The binder, a nanobody, covers a stretch of LolD, the lipoprotein-releasing system ATP-binding protein from Pseudomonadota, where helices, loops and a strand meet. Aromatic and aliphatic side chains share this surface with several charged ones.

Target sequence: MSNLIECRQVSYHYNSGKVETPVLEALNLSISSGESIAILGQSGCGKSTLLNLLGGMSQPSKGEVHLNGANLGKLSEDKITELRAQHLGFVYQFHHLLKDFSALDNVAMPLLIRGDDKQAALTSAGELLSKVGLQDRLDHRPAELSGGERQRVAIARALITQPSCLLADEPTGNLDARNAADVLGLMIELNQAQNSALVMVTHDKKIAQKMQRILILENGQLSES

Starting nanobody: DVQLVESGGGLVQAGGSLGLSCAASGTTSKIPLMGWYRQAPGKQREMVATSFGGKLIKYADSAKGRFTISRDNAKNTVYLQMNSLKPEDTAVYYCNYLAVDQIGLPKEYWGQGTQVTVSS

Predicted starting complex, target first:
């Protein structure tokens, strides 16, 4: 079984003028196809920074990130964007839905960006929204949806392209406990049905315990729990 | 980064027409979400019309039937044709460009605005 995403001795620091602020230090991580991983850590410890590196949204200061065998550091930005679109889906704590577009339009958007036929994209989006329990909400705008419903739309949008890996940054952190449990369960169920890997960063131990592997991010380094 | 240049605003009598344009330059996405918003004095900025690649088009209720959004993808330019103008359409009109990455956070850019004034 080959690694889908691999970090090799990854370090990262922020630059502000001449000041370097270290965040990650010589980090190693391997993510296999179909694997579910929680990265557990305190607020501000570098969880989102790590997730961005895994997704090719930023480059490490040292070391390498490989996606599907390709070293992202040796690729052009256009090629990295192609690999992200092909292999990765993202779910964020704040849904980032397009406010002037319906739930249906929001979920179809990644397929339209990819160049798919409009009618086929809308049909696929409608089917996925039905699976997340929103068949009666297709024409609703984000302002007409509850927080839990908005997050279900965001999950559907992240999965509509059938990515190899779903990257989730505190995906239920903005929801009450009941909605958080429902949305988390749905996300895990849909991700498993696609046989996609799942990497979730969180500060909540109860949420982390639903994953196959739990890694602790502390002092810029990962350890097994 | 994206820069937006609006043009076409001005003074027009009620019942008249104006065409607005907004050219986007810089690091632009292939199929951006572009649109027009407006802000009348003492009011919040509101959507007038938005377009995603010419395929998904939305209008505010106040604009339907009178305004038409269109675009020229080769020039990265979006247009708003405003017909049957009313004094209530008086506002600063802003071009909005939203770079939507299928897996990233949307990044939003605004023009500096163009004044439209509709007199009785």
């Amino acid at each position: 079984m080959s690694n889908l995403i691999e970090c090799r001795q990854v370090s990262y620091h922020y630059n502000s003028g001449k000041v370097e602020t270290p965040v990650l230090e010589a980090l190693n991580l391997s993510i296999s196809s179909g694997e579910s991983i929680a990265i557990l850590g305190q607020s501000g410890c570098g969880k989102s920074t790590l997730l961005n590196l895994l997704g090719g949204m930023s480059q490490p200061s040292k070391g390498e990130v490989h996606l599907n065998g390709a070293n992202l550091g040796k690729l052009s930005e256009d090629k990295i964007t192609e690999l992200r679109a092909q292999h990765l889906g993202f779910v964020y704590q704040f849904h980032h839905l397009l406010k002037d577009f319906s739930a249906l339009d929001n979920v179809a958007m990644p397929l339209l960006i990819r160049g798919d036929d409009k009618q086929a994209a809308l049909t696929s989006a409608g089917e996925l929204l039905s699976k997340v329990g929103l068949q009666d909400r297709l024409d609703h705008r984000p302002a007409e949806l509850s927080g839990g419903e908005r997050q279900r739309v965001a999950i559907a949008r992240a999965l509509i392209t059938q990515p190899s890996c779903l990257l989730a940054d505190e995906p239920t952190g903005n929801l009450d406990a009941r909605n958080a449990a429902d949305v988390l369960g749905l996300m895990i169920e849909l991700n498993q049905a696609q046989n996609s890997a799942l990497v979730m960063v969180t500060h909540d131990k109860k949420i982390a315990q639903k994953m196959q592997r739990i890694l602790i991010l502390e002092n810029g380094q990962l350890s097994e729990s | 980064d994206v820069q937006l240049v609006e043009s076409g605003g001005g003074l027009v009598q009620a019942g008249g027409s104006l065409g607005l344009s907004c050219a986007a330059s810089g690091t632009t996405s292939k199929i951006p979400l572009m649109g027009w918003y407006r802000q009348a004095p003492g009011k919040q900025r509101e959507m007038v019309a938005t377009s995603f690649g010419g395929k998904l088009i939305k209008y505010a209720d106040s604009a339907k039937g009178r305004f038409t959004i269109s675009r020229d993808n080769a020039k990265n330019t979006v247009y708003l044709q405003m017909n049957s103008l009313k004094p209530e359409d008086t506002a600063v009109y802003y071009c909005n460009y939203l770079a939507v990455d299928q897996i990233g956070l949307p990044k939003e850019y605004w023009g500096q605005g163009t004044q439209v004034t509709v007199s009785s």

All structures and mutation effects here come from computation, not from experiment. Residues are numbered sequentially along each chain, without an antibody numbering scheme.

At the start, the binder's CDR1 and CDR2 gather around target Phe101, with CDR2 extending along the helix that carries Met109, Leu112 and Ile113. CDR3 runs across target Leu98 toward Phe90 and Tyr92.

## Design 1: I31L

I31L gives no real change in predicted binding. In CDR1, Ile31 only grazes target Leu112, whereas leucine settles against target Ile113. Elsewhere, binder Leu98 loses touch with target Leu98, which may offset the gain. The starting design stays.

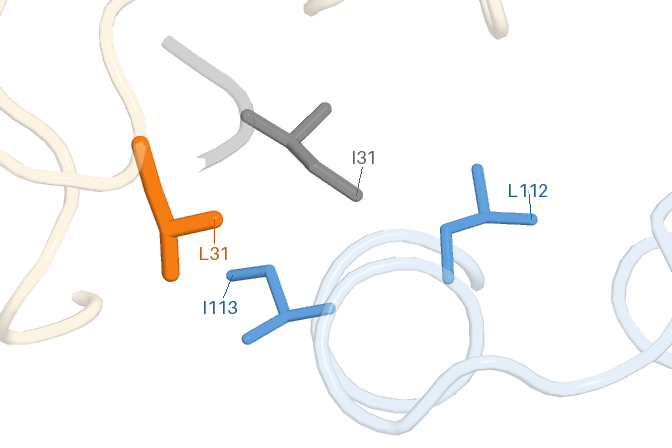
I31L beside target Leu112 and Ile113, with the old side chain gray, the new one orange and target residues blue. In every panel, a dashed line is a polar contact in that particular model; a bond that most other predictions lack is treated as absent in the text.

## Design 2: L105N

Under L105N, the interface is predicted to become weaker. Leu105 in CDR3 rests on target Tyr92 and His96, but asparagine only skims these rings and target Met57. Binder Val100 also parts from target Leu98. Lost packing is the likely cost, and leucine is kept.

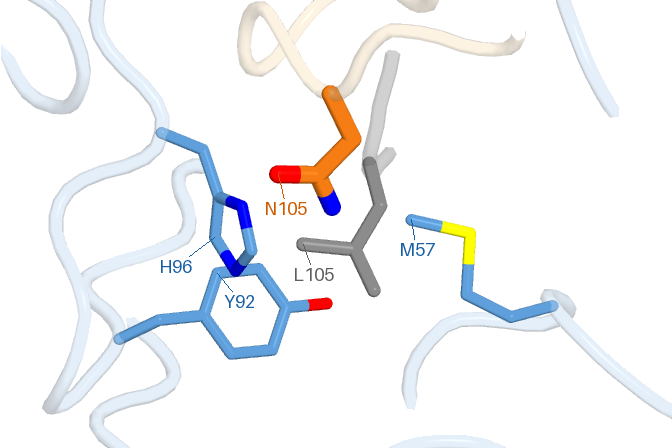
L105N with target Met57, Tyr92 and His96.

## Design 3: L33E

The L33E variant shows far poorer predicted binding and is dropped. Leu33 in CDR1 lies against target Phe101. The variant cannot be placed reliably on the target, so its contacts are unknown, but burying a carboxylate against that nonpolar ring is probably costly.

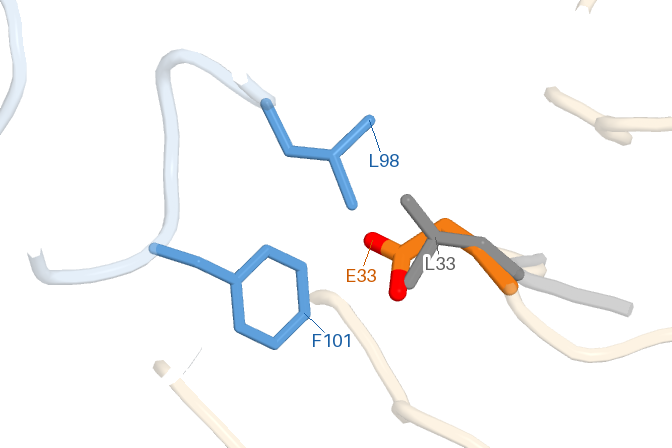
L33E laid onto the earlier design's pose, with target Leu98 and Phe101.

## Design 4: K55E, I103W and P106T

Together, K55E, I103W and P106T have essentially no effect on predicted binding. Glu55 in CDR2 keeps lysine's backbone hydrogen bond to target Lys118. In CDR3, Ile103 meets only target Phe90, while the larger tryptophan also covers Met57, Arg84, Leu88 and Gly89. It hydrogen bonds to the backbone of target Leu88 and, through its own backbone, to target Arg157.

However, Thr106 retains little of proline's contact with target Leu98, which binder Leu98 also leaves. A larger footprint at one position need not improve the whole, and none of these mutations is kept.

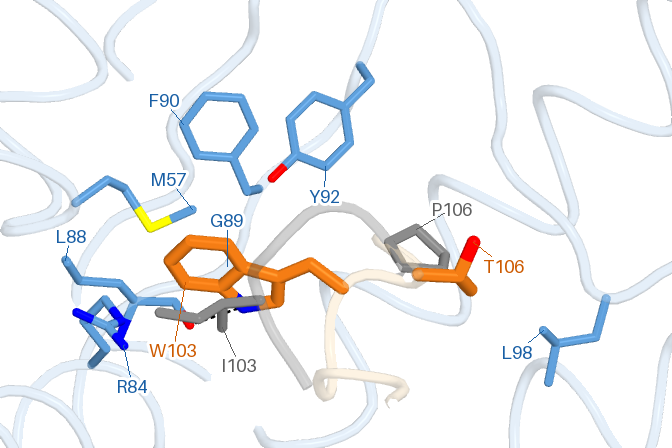
I103W and P106T with target residues including Met57, Arg84, Leu88, Phe90 and Leu98.

## Design 5: V100Y, I103L and P106W

With V100Y, I103L and P106W, the modelled grip is no tighter or looser than before. Tyr100 keeps valine's contact with target Ile113 but gives up target Leu98, as does binder Leu98. Leu103 trades target Phe90 for Met57 and a backbone hydrogen bond to Tyr92. Trp106 covers target Leu98, as proline does, and extends to Met109 and Ile113. These CDR3 gains and losses seem to cancel, so the starting design remains.

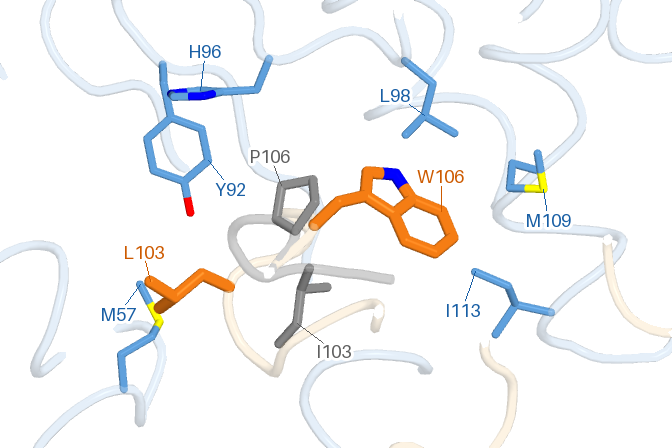
I103L and P106W, with the old binder laid onto the new pose, near target Met57, Tyr92, Leu98, Met109 and Ile113.

## Design 6: K55D

When K55D is introduced into the best design so far, predicted binding is left essentially unchanged. Aspartate loses the backbone hydrogen bond to target Lys118, and the binder shifts. Its Leu33 moves from target Phe101 to Leu112 and Ile113, its Phe52 exchanges target Met109 for Lys118, and its Tyr37 loses a hydrogen bond to target Asp100. The new contacts may compensate for the old, and Lys55 stays.

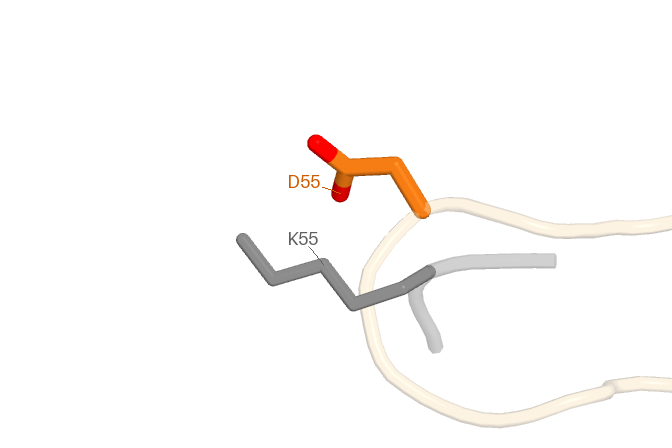
K55D with the old binder laid onto the new pose and no target residue close enough to draw.

## Design 7: P106Q

P106Q yields a better predicted binder. Pro106 in CDR3 leans on target Leu98, whereas glutamine merely brushes target His96, and binder Leu105 leaves target Tyr92 and His96. These contacts do not explain the gain. The variant becomes the best design so far.

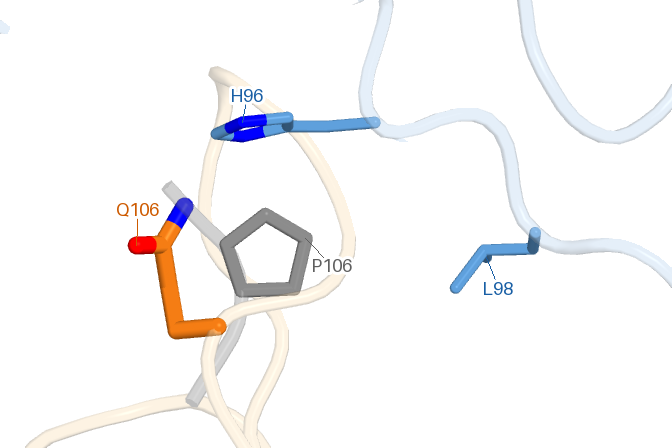
P106Q with target His96 and Leu98.

## Design 8: G104M

Under G104M, the interface is expected to become stronger. Gly104 in CDR3, having no side chain, hardly reaches target His96 and Arg157. Methionine lies against target Leu98, Met109 and Arg157, suggesting that its flexible, nonpolar chain fills vacant space.

Its neighbors engage too: binder Asp101 forms a salt bridge with target Arg84, binder Ile103 touches that arginine, and binder Gln106 hydrogen bonds to the backbone of target His96. G104M is carried forward with P106Q.

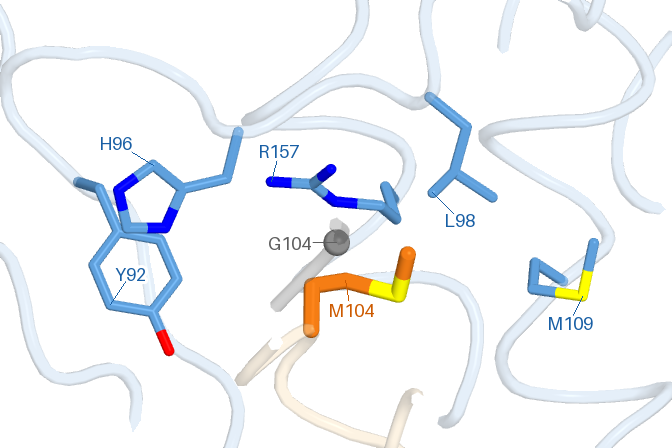
G104M with target Tyr92, His96, Leu98, Met109 and Arg157.

## Design 9: L105Q

The L105Q variant shows about the same predicted binding. Leu105 now sits against target Met57, and glutamine does likewise. Binder Asp101 and Ile103 lose their contacts with target Arg84, and binder Gln102 leaves target Pro110. Glutamine's extra length may explain why it is tolerated where asparagine is not, though the surrounding loop also differs from design 2. The best design so far is unchanged.

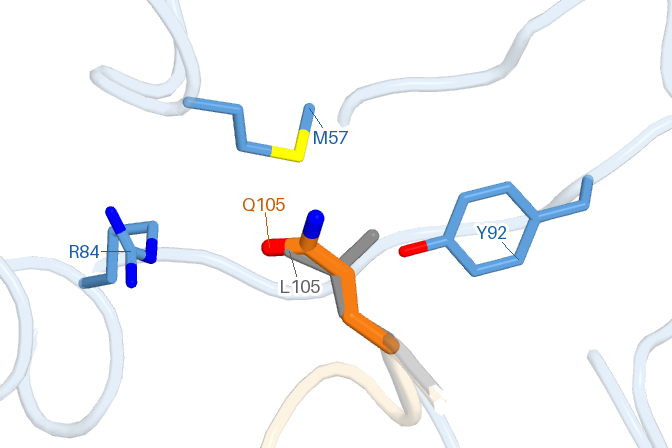
L105Q with target Met57, Arg84 and Tyr92.

## Design 10: L33F

L33F weakens predicted binding. Phenylalanine keeps leucine's contact with target Phe101 and adds Leu98 and Met109, but binder Leu56 separates from target Leu112, and binder Gln102 from target Pro110. The bulky ring may prop the surfaces apart elsewhere, and it is not kept.

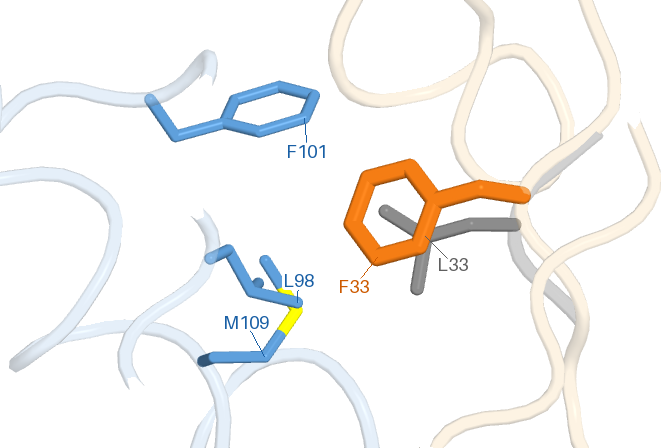
L33F with target Leu98, Phe101 and Met109.

## Design 11: L56Y, V100L and Q106Y

With L56Y, V100L and Q106Y, the modelled grip is looser than before. Leu56 in CDR2 nestles among target Phe101, Asp105 and Leu112; tyrosine leaves Phe101, hydrogen bonds to Asp105 and touches Leu112 and Lys118. Leu100 adds target Met109 to valine's contact with Ile113. Tyr106 exchanges glutamine's hydrogen bond to target His96 for contact with target Leu98.

Binder Met104 and Leu105 gain target Pro110 and Tyr92, respectively. Meanwhile, binder Met47 leaves target Asp100, binder Lys55 loses its hydrogen bond to target Lys118, and binder Asp101 loses its salt bridge. The polar losses may outweigh the added packing, but no single mutation can be blamed. All are dropped.

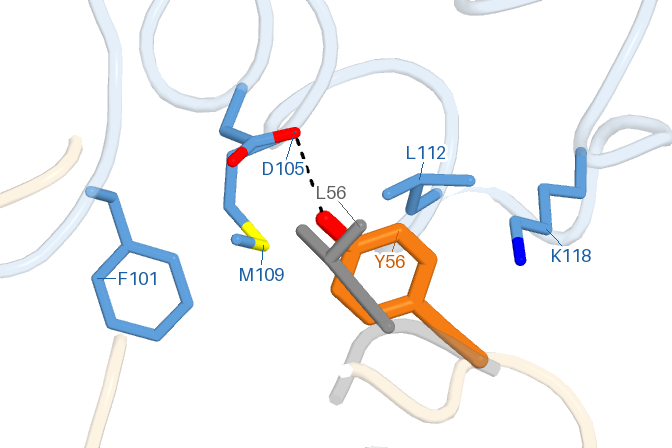
L56Y with target Phe101, Asp105, Met109, Leu112 and Lys118.

## Design 12: I31N, L33I and L105Q

When I31N, L33I and L105Q enter the best design so far, predicted binding is improved. Ile31 has no lasting contact at this stage, and asparagine lightly touches target Ile113. Ile33 holds target Phe101 and adds target Leu98, with no more bulk than leucine. Gln105 preserves the contact with target Met57, while binder Gln102 loses target Pro110.

Since L105Q alone is neutral, the CDR1 changes plausibly contribute, though neither is tested separately. All three mutations are carried forward.

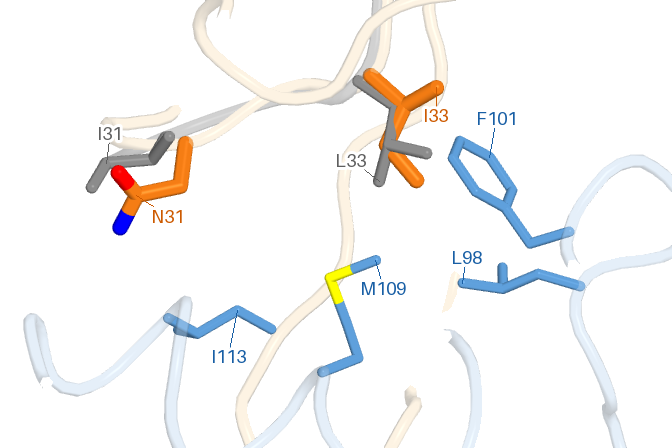
L33I and I31N with target Leu98, Phe101, Met109 and Ile113.

## Design 13: I103L

I103L brings no appreciable change in predicted binding. Ile103 now contacts target Met57 and Phe90, and its backbone hydrogen bonds to target Tyr92. Leucine keeps all this and adds target Arg84, Leu88 and Gly89, while binder Gln102 gains a hydrogen bond to the backbone of target Pro110. Isoleucine may already supply the packing that matters, and it stays.

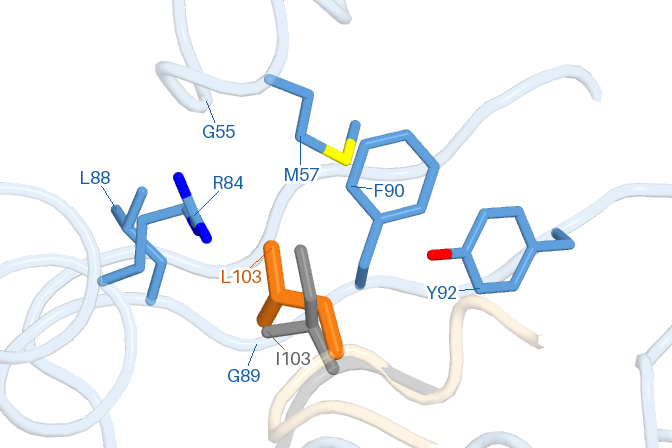
I103L with target residues including Met57, Arg84, Leu88, Phe90 and Tyr92.

## Design 14: P32Y

Under P32Y, the interface is predicted to become neither stronger nor weaker. Neither proline nor tyrosine at this CDR1 position engages the target consistently, which probably explains the result. Binder Asn31 settles against target Ile113 and binder Gln102 against target Arg114, without evident benefit. Pro32 is retained.

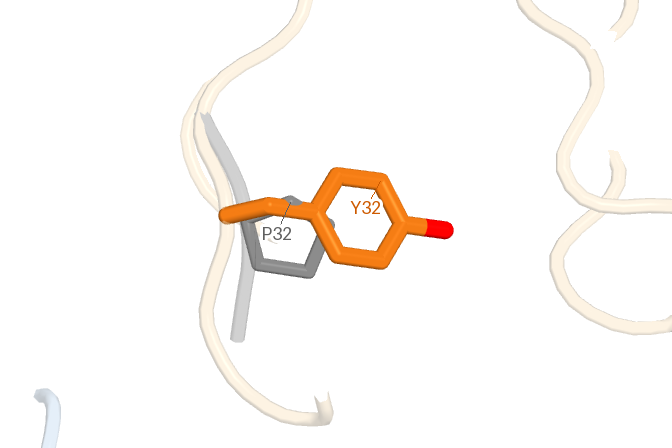
P32Y, with no target residue near enough to draw.

## Design 15: K55L

The K55L variant shows essentially unchanged predicted binding. Leucine, like lysine, hydrogen bonds to target Lys118 through its backbone, an interaction that needs no side-chain charge. Lys55 remains.

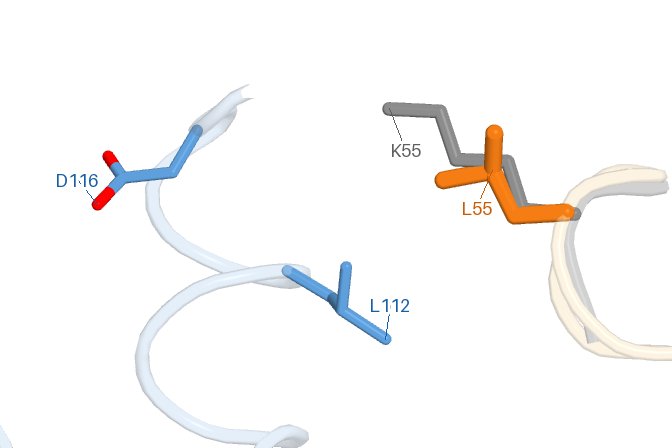
K55L with target Leu112 and Asp116.

## Design 16: T50G

T50G is predicted to weaken binding. Thr50 in CDR2 rests against target Phe101, and glycine makes no lasting contact. Removing the side chain probably leaves a gap beside the ring and may loosen the backbone. Threonine is kept.

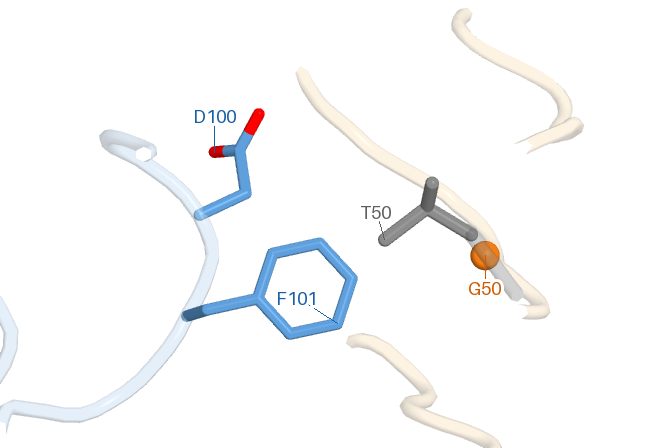
T50G with target Asp100 and Phe101.

## The final design

The overall best is design 12, which carries I31N, L33I, G104M, L105Q and P106Q. It is predicted to bind far better than the starting nanobody, and its interface is modelled with confidence.

Final sequence: DVQLVESGGGLVQAGGSLGLSCAASGTTSKNPIMGWYRQAPGKQREMVATSFGGKLIKYADSAKGRFTISRDNAKNTVYLQMNSLKPEDTAVYYCNYLAVDQIMQQKEYWGQGTQVTVSS

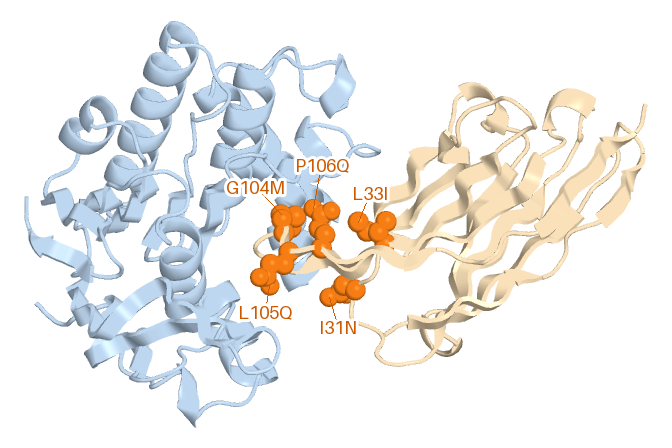
The final complex, with the target pale blue, the binder pale orange and side chains that differ from the start as orange spheres.

## What this target wants

The predictions favor close, moderately sized side chains around target Phe101, supplied by binder Ile33, Thr50 and Leu56, with binder Phe52 covering the adjoining hydrophobic helix. Nearby, binder Tyr37 hydrogen bonds to target Asp100 and binder Lys58 pairs with target Asp105, although positions 37, 52 and 58 are never varied.

In CDR3, they favor a flexible, nonpolar methionine at 104, against target Met109 and Arg157, and glutamine at 106, bonded to the backbone of target His96. A hydrophobic residue at 103 and leucine or glutamine at 105 suit the area around target Met57, while binder Asp101 pairs with target Arg84. The changes tried at binder positions 32 and 55 matter little.

The predictions disfavor negative charge at binder position 33 most of all, and also an aromatic ring there, glycine at 50, asparagine at 105, and the combination of L56Y, V100L and Q106Y.